The target is protein K3 from Chordopoxvirinae.

Target sequence: MLAFCYSLPNAGDVIKGRVYEKDYALYIYLFDYPHFEAILAESVKMHMDRYVEYRDKLVGKTVKVKVIRVDYTKGYIDVNYKRMCRHQ

Starting minibinder sequence: SDEDEALEIVEQLGEVEEEDQARIRRLLRRRLRVAERMARRLAGQGTEGARKAAKAVEVLRGLLKSPRPIPAARVFAVLVEIKRAVRAIRQ

Structure prediction before any mutation:
């Protein structure tokens, strides 16, 4: 692990990334922190069929996320979804 | 069913707290045993159900080996996909 060579975000930061799916869960490729894996940790209250549609619509999208937890030893980043980014 | 109970637990937890991890991991271990039985039964068939069962085993084993706290959204996503796999096998 080269975490000591790369910066990590802080809890409370609002940053951009691209949503991808890995092993059923949603993750965020963070543009400014590309060396660390960020998981979308936000719990959802919705029906199973709606959840799959929700997940599929987010994959590939650029979003803003809020950092809620960082493990500075392991480089684990948990984020919550804020909004989808639009470029006009 | 066990899947419905699990989904209800995840919905009630909201953000996963440290003490809730033991309960979540016990639930996921029960689901792993189910997924392993399905994967063994379907082994070698080359069907969508066989592929889904094998992936569920791989995902669950990885989650249970990792020390990373498992957020509720991850638990919910895994349980949803296991339920979809069961439905696909029954069709």
């Amino acid at each position: 692990m080269l975490a000591f060579c790369y910066s990590l975000p802080n809890a409370g930061d609002v940053i951009k990334g691209r949503v991808y799916e890995k092993d059923y869960a949603l993750y965020i490729y963070l543009f400014d922190y590309p060396h660390f894996e960020a998981i979308l940790a936000e719990s959802v209250k919705m029906h199973m069929d709606r959840y799959v549609e929700y997940r599929d619509k987010l994959v590939g999208k650029t979003v803003k996320v809020k950092v809620i937890r960082v493990d500075y030893t392991k480089g684990y980043i948990d984020v919550n979804y804020k909004r989808m980014c639009r470029h006009q | 069913s066990d899947e419905d109970e699990a989904l209800e637990i995840v919905e009630q937890l909201g953000e996963v707290e440290e003490e809730d991890q033991a309960r979540i991991r016990r639930l996921l271990r029960r689901r792993l045993r189910v997924a392993e039985r399905m994967a063994r039964r379907l082994a070698g068939q080359g069907t969508e159900g066989a592929r889904k069962a094998a992936k569920a085993v791989e995902v669950l084993r990885g989650l249970l080996k990792s020390p990373r706290p498992i957020p509720a959204a991850r638990v919910f996503a895994v349980l949803v996909e296991i339920k979809r796999a069961v439905r696909a096998i029954r069709q």

All structures and binding effects described here are computed predictions, not measurements.

Grafting A77I onto the starting design greatly loosens its predicted grip on the target. A77, in the binder's fourth helix, rests against target Y24 and Y51, whereas the isoleucine variant cannot be placed reliably on the target. A methyl group fits close to these aromatic rings, and a larger, branched side chain probably does not.

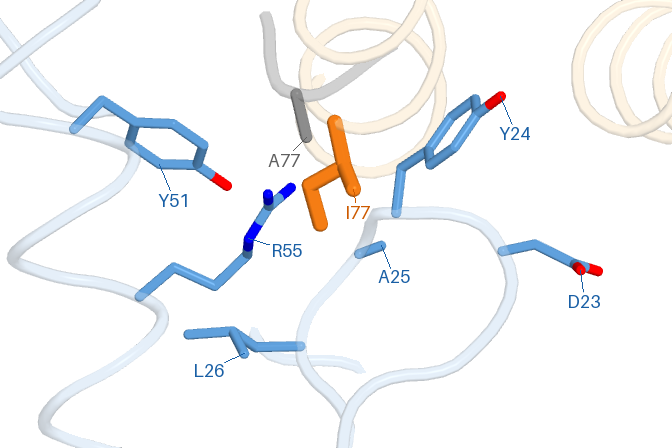
A77I laid onto the earlier pose near target Y24, A25 and Y51, with the old side chain gray, the new one orange and target residues blue. The close-ups each come from a single predicted structure, whose polar contacts are dashed; the text follows the consensus of the predictions, so the two can differ.

What A77K produces is weaker predicted binding. No dependable complex emerges, so lysine's contacts are unknown, but its length and charge plausibly suit the space beside target Y24 and Y51 poorly.

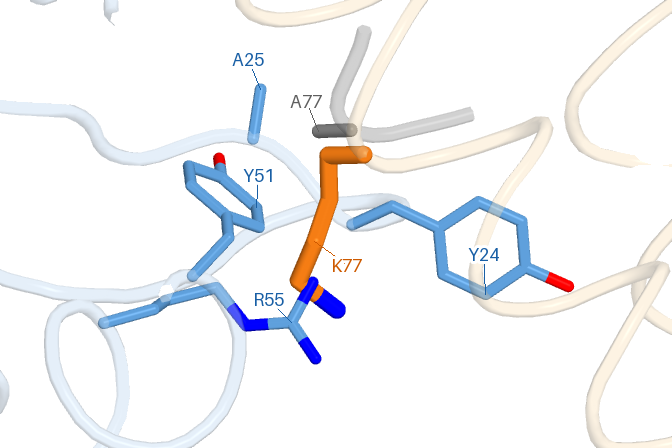
A77K laid onto the earlier pose beside target Y24, A25, Y51 and R55.

With A77G, the variant is predicted to fall far short of the starting design, and its placement is again uncertain. Crowding cannot explain this result. Glycine removes the methyl group that meets the target's tyrosines and tends to destabilize helices, so the position seems to need something both small and helix-forming. A77 stays.

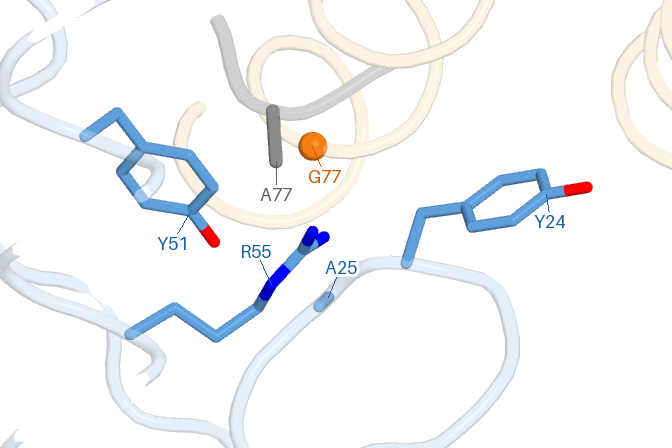
A77G with target Y24, A25, Y51 and R55.

Checked computationally, R74Q looks like an upgrade. In the binder's fourth helix, R74 lies against target A25 and I39 and hydrogen-bonds to target Y27. Glutamine keeps the Y27 bond and the I39 contact and adds a hydrogen bond to the backbone of target D23, while binder A77 picks up contact with A25. A shorter, neutral amide may fit here more comfortably. This becomes the best design so far.

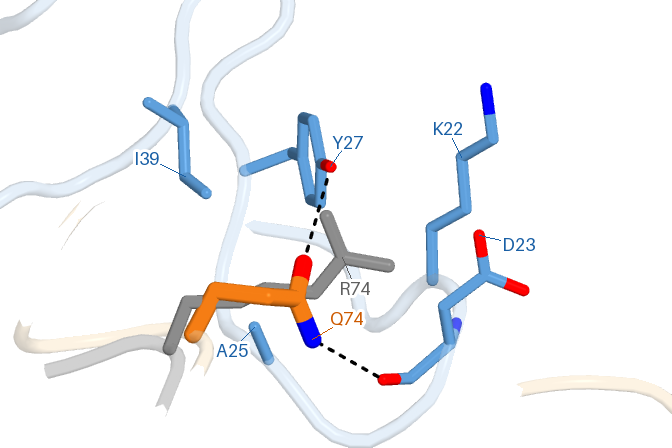
R74Q among target D23, A25, Y27 and I39.

Adding V10L to that design sharply weakens its modelled hold. V10, in the binder's first helix, has no lasting contact with the target, and the variant has no well-defined bound position. Contacts do not explain the loss, though leucine might disturb how the binder's own helices pack.

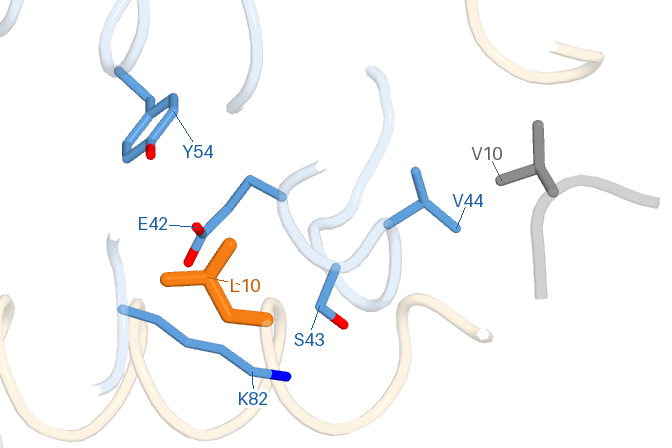
V10L laid onto the earlier pose, with target E42, S43 and V44.

The result of V59I is much weaker predicted binding. V59, in the binder's third helix, sits against target D23 and Y24, and with isoleucine the complex becomes uncertain. The side chain grows by only one carbon, which suggests that valine already fills the available room.

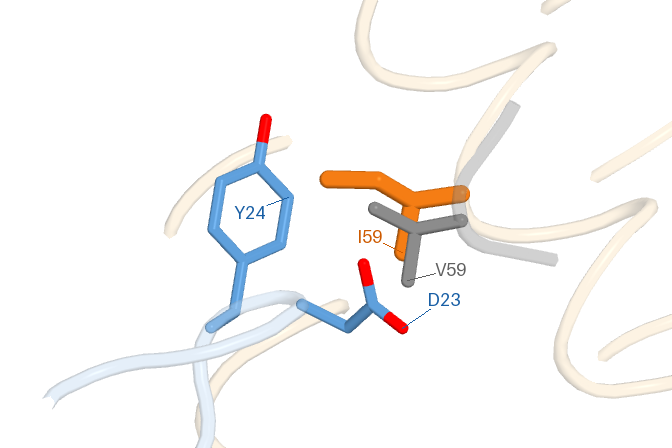
V59I beside target D23 and Y24.

Set against the best design so far, V80E is predicted to underperform by a wide margin. V80, in the binder's fourth helix, nestles against target M48 and Y51. The glutamate variant yields no trustworthy arrangement, probably because taking a charge out of water and pressing it onto this hydrophobic surface is costly.

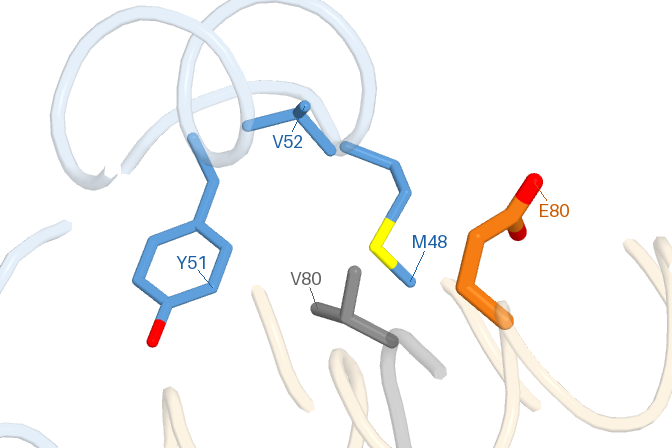
V80E near target M48, Y51 and V52.

In the predictions, K52E looks like a downgrade. Either side chain at this third-helix position only grazes target Y24. Elsewhere, binder Q74 loses contact with target I39, and binder R84 approaches the similarly charged target R55. Reversing the charge may therefore act indirectly, by shifting how the binder sits.

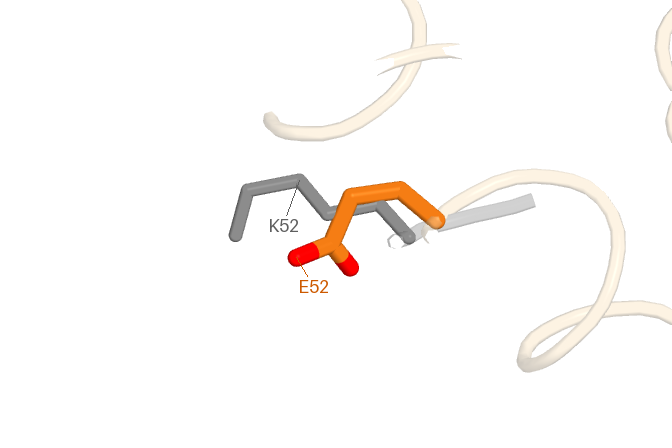
K52E, with no target residue close enough to be drawn.

Introducing V10W greatly loosens the binder's expected grip. The original valine makes no steady target contact, and the variant cannot be positioned with confidence. Leucine and tryptophan are both larger than valine, so a shortage of room within the binder would account for both results.

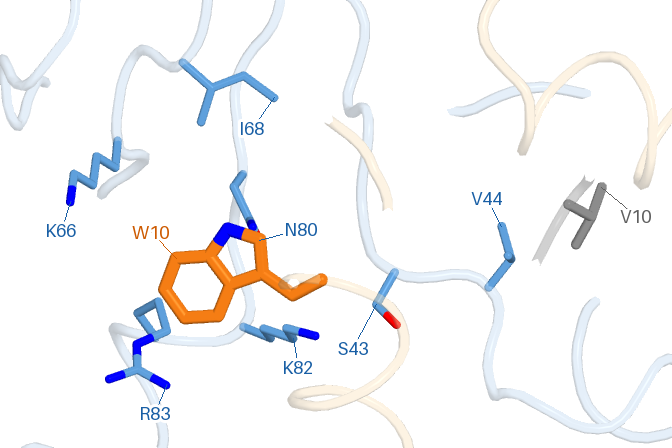
V10W laid onto the earlier pose, with target S43, V44 and K82.

Together, V10I, V59F and A72F produce far weaker predicted binding and no reliable complex. Of the original binder residues, only V59 steadily touches the target, at D23 and Y24; V10 and the fourth-helix A72 do not. Every substitution adds bulk, echoing earlier trials at positions 10 and 59, but none can be blamed individually.

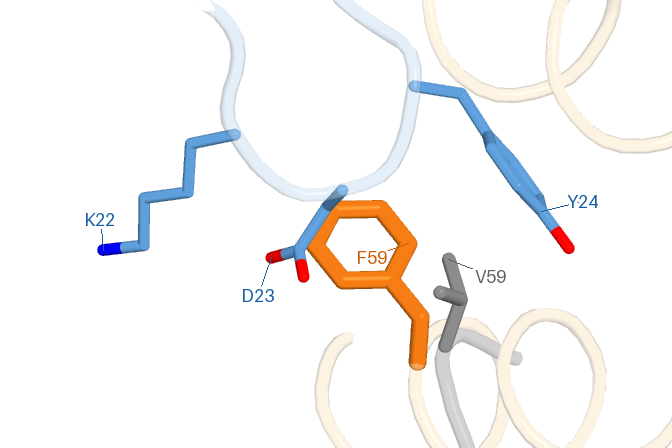
V59F laid onto the earlier pose near target K22, D23 and Y24.

On its own, V59M ranks far below the best design so far in predicted binding. Valine's fit against target D23 and Y24 gives way to an uncertain placement. Even a flexible, unbranched replacement does poorly, which strengthens the inference that size matters here.

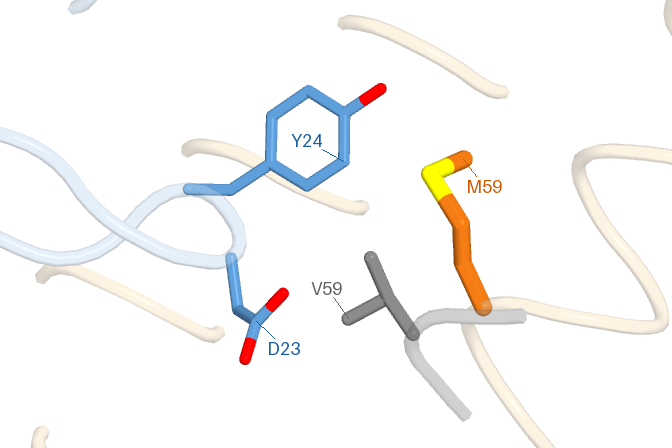
V59M next to target D23 and Y24.

Once modelled, Q74K looks like a large step down. Lysine makes the contacts that arginine made, touching target A25 and I39 and hydrogen-bonding to target Y27, but lacks glutamine's bond to the target D23 backbone. Binder V78 also regains contact with target Y24, without rescuing the variant. Both long, positive side chains trail glutamine, suggesting a preference for a shorter, neutral one. Q74 stays.

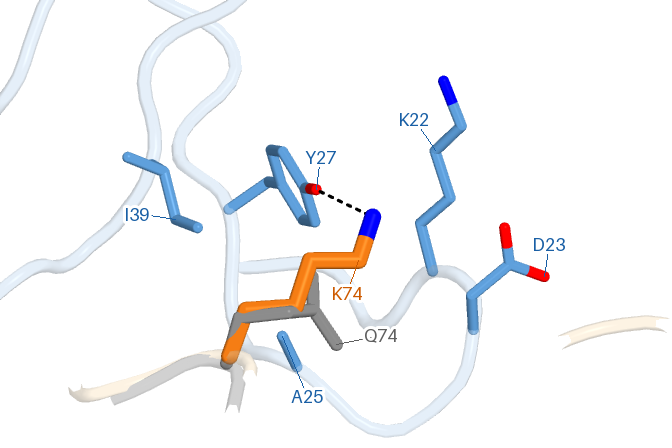
Q74K among target D23, A25, Y27 and I39.

Grafting P71R onto the best design so far greatly improves its predicted grip. P71, in the binder loop before the fourth helix, leans on target I39. Arginine instead lies against target A41 and forms a salt bridge with target D78, which already pairs with binder R68. R68 also gains a hydrogen bond to the backbone of target E37. These gains appear to outweigh the new arginine's closeness to positive target R69 and the loss of binder Q74's bond to target D23. P71R is carried forward with R74Q.

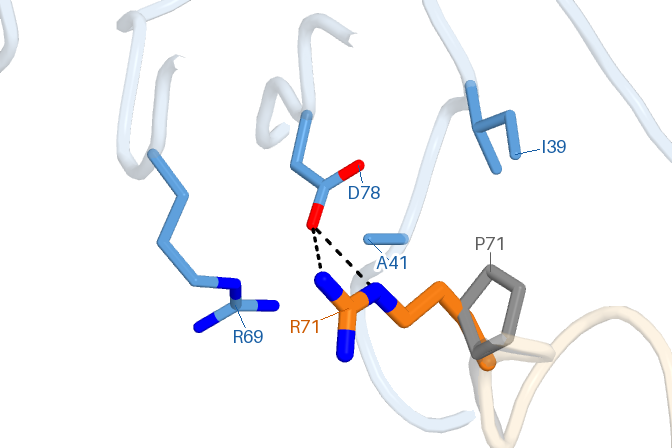
P71R with target I39, A41, R69 and D78.

What A73R brings is weaker computed binding. A73, in the binder's fourth helix, touches target A41. Arginine reaches target L40 and V44, hydrogen-bonds to target Y54, and engages target E42 through both a salt bridge and a backbone hydrogen bond. Binder A72 also meets target S43, but binder A77 loses target A25. The new contacts look attractive and do not explain the decline; accommodating arginine may unsettle the helix's close fit. A73 stays.

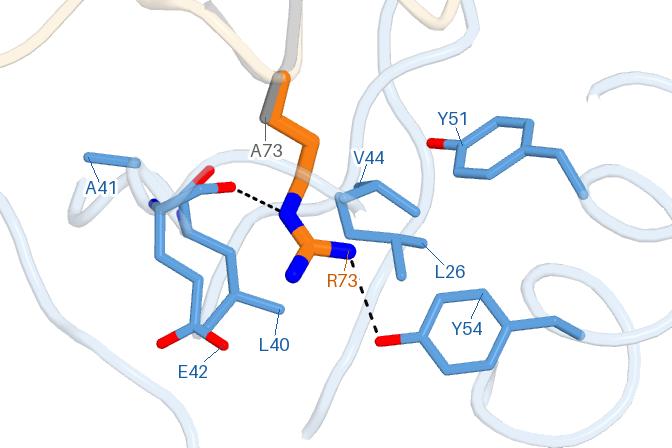
A73R among target L40, A41, E42, V44 and Y54.

In predicted standing, I82M roughly matches the best design so far. Neither side chain at this fourth-helix position keeps contact with the target, which may explain the tolerance, although binder A73 does lose its contact with target A41. The substitution is not kept.

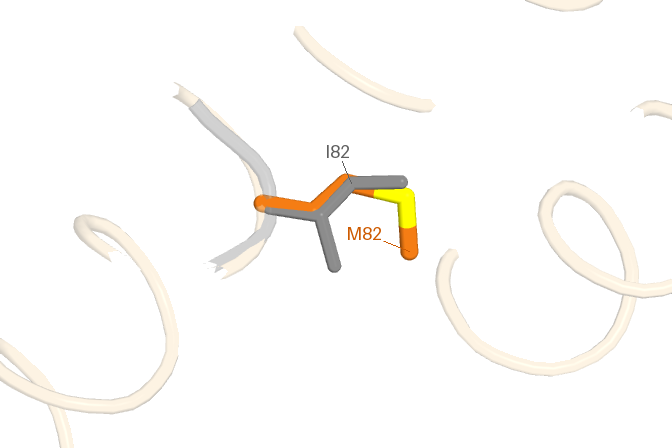
I82M, with no target residue near enough to show.

Checked computationally as a set, K52R, G62R and L79R look like an improvement. In the binder's third helix, R52 only brushes target Y24, as lysine did, while R62 lies against target D23 and forms a salt bridge with it, where glycine had no steady contact. In the fourth helix, R79 rests on target M48, which leucine scarcely reached; arginine's hydrocarbon stretch can suit such a partner. Binder R84 also moves near positive target R55. The salt bridge and added packing are plausible contributors, but no variant separates them. All three substitutions are carried forward.

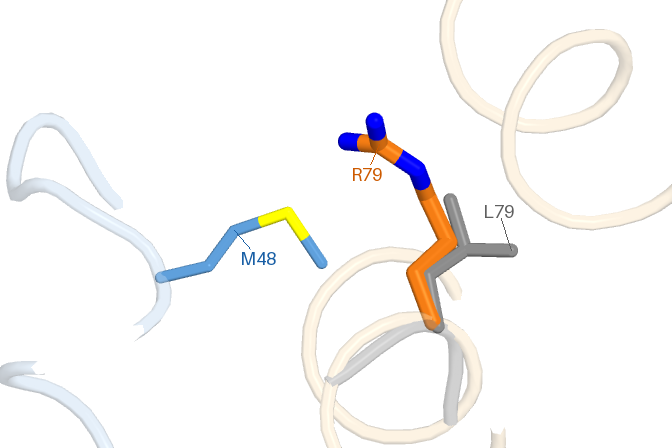
L79R beside target M48.

Adding E19D leaves the predicted grip essentially unchanged. This binder loop position has no lasting target contact with either residue, and shortening the side chain preserves its negative charge. E19 stays.

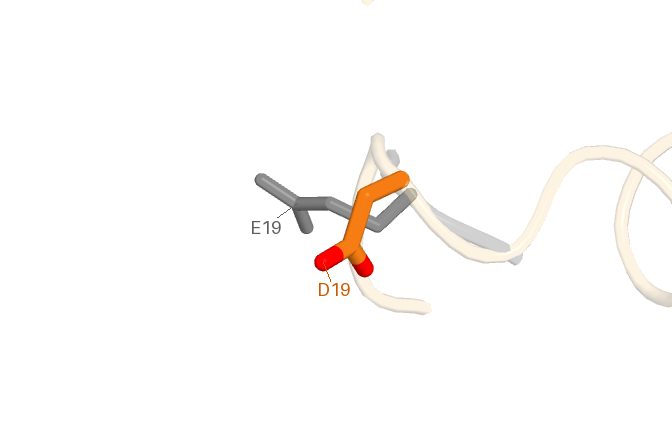
E19D, with no target residue within drawing range.

The combination of R68Y, A72T and A77L produces much weaker predicted binding. In the binder loop, tyrosine keeps only R68's contact with target Y76, giving up the salt bridge to target D78, the hydrogen bonds to the target backbone at E37 and I77, and the contact with target I39. Binder T72 loses alanine's faint touch on target S43, while binder L77 keeps target Y24, A25 and Y51 and also reaches target R55.

The interface shifts elsewhere too. Binder K55 and A56 lose their hold on target Y24, binder R71 trades target A41 for I39, and binder V78 and V80 gain contact with target Y24 and V52, respectively. Lost polar contacts at position 68 and crowding at position 77 are both reasonable explanations, and this trial cannot distinguish them. None of these substitutions is kept.

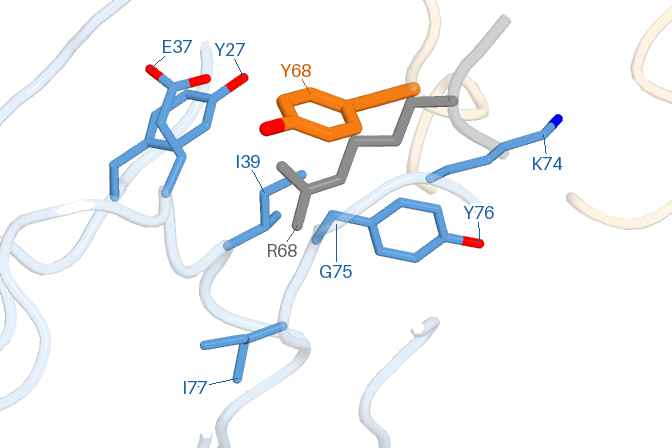
R68Y near target E37, I39, Y76 and I77.

The best design overall carries K52R, G62R, P71R, R74Q and L79R. It is predicted to bind far better than the starting design, and its interface is modelled with confidence.

Final sequence: SDEDEALEIVEQLGEVEEEDQARIRRLLRRRLRVAERMARRLAGQGTEGARRAAKAVEVLRRLLKSPRPIRAAQVFAVRVEIKRAVRAIRQ

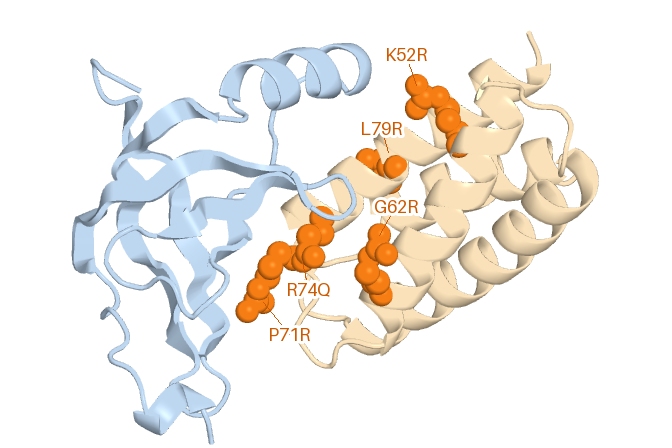
The whole final complex, with the target pale blue, the binder pale orange and the side chains that differ from the start as orange spheres.

For this target, the predictions favor compact, nonpolar side chains where the binder's helices lie closest to the surface. Binder A77 fits against target Y24, A25 and Y51, binder V59 against target D23 and Y24, and binder V80, alongside the aromatic F76, against target M48 and Y51. Target Y24 also meets binder K55 and E81 and forms a hydrogen bond with the backbone of binder A56, making it a residue to build around.

Beyond that centre, the predictions favor polar side chains with well-placed partners. Arginines at binder positions 68 and 71 pair with target D78, and R68 also holds the target backbone. Neutral glutamine at binder position 74 hydrogen-bonds to target Y27, and binder E81 pairs with target R55. Arginines at binder positions 52, 62 and 79 are favored as a group, with R62 reaching target D23 and R79 resting on target M48.

The predictions argue against enlarging binder V10 or V59, replacing A77 with either glycine or something bulkier, placing glutamate at 52 or 80, and putting a long, positive side chain at 73 or 74. Added contacts seem to help only when the close fit of the helices survives them.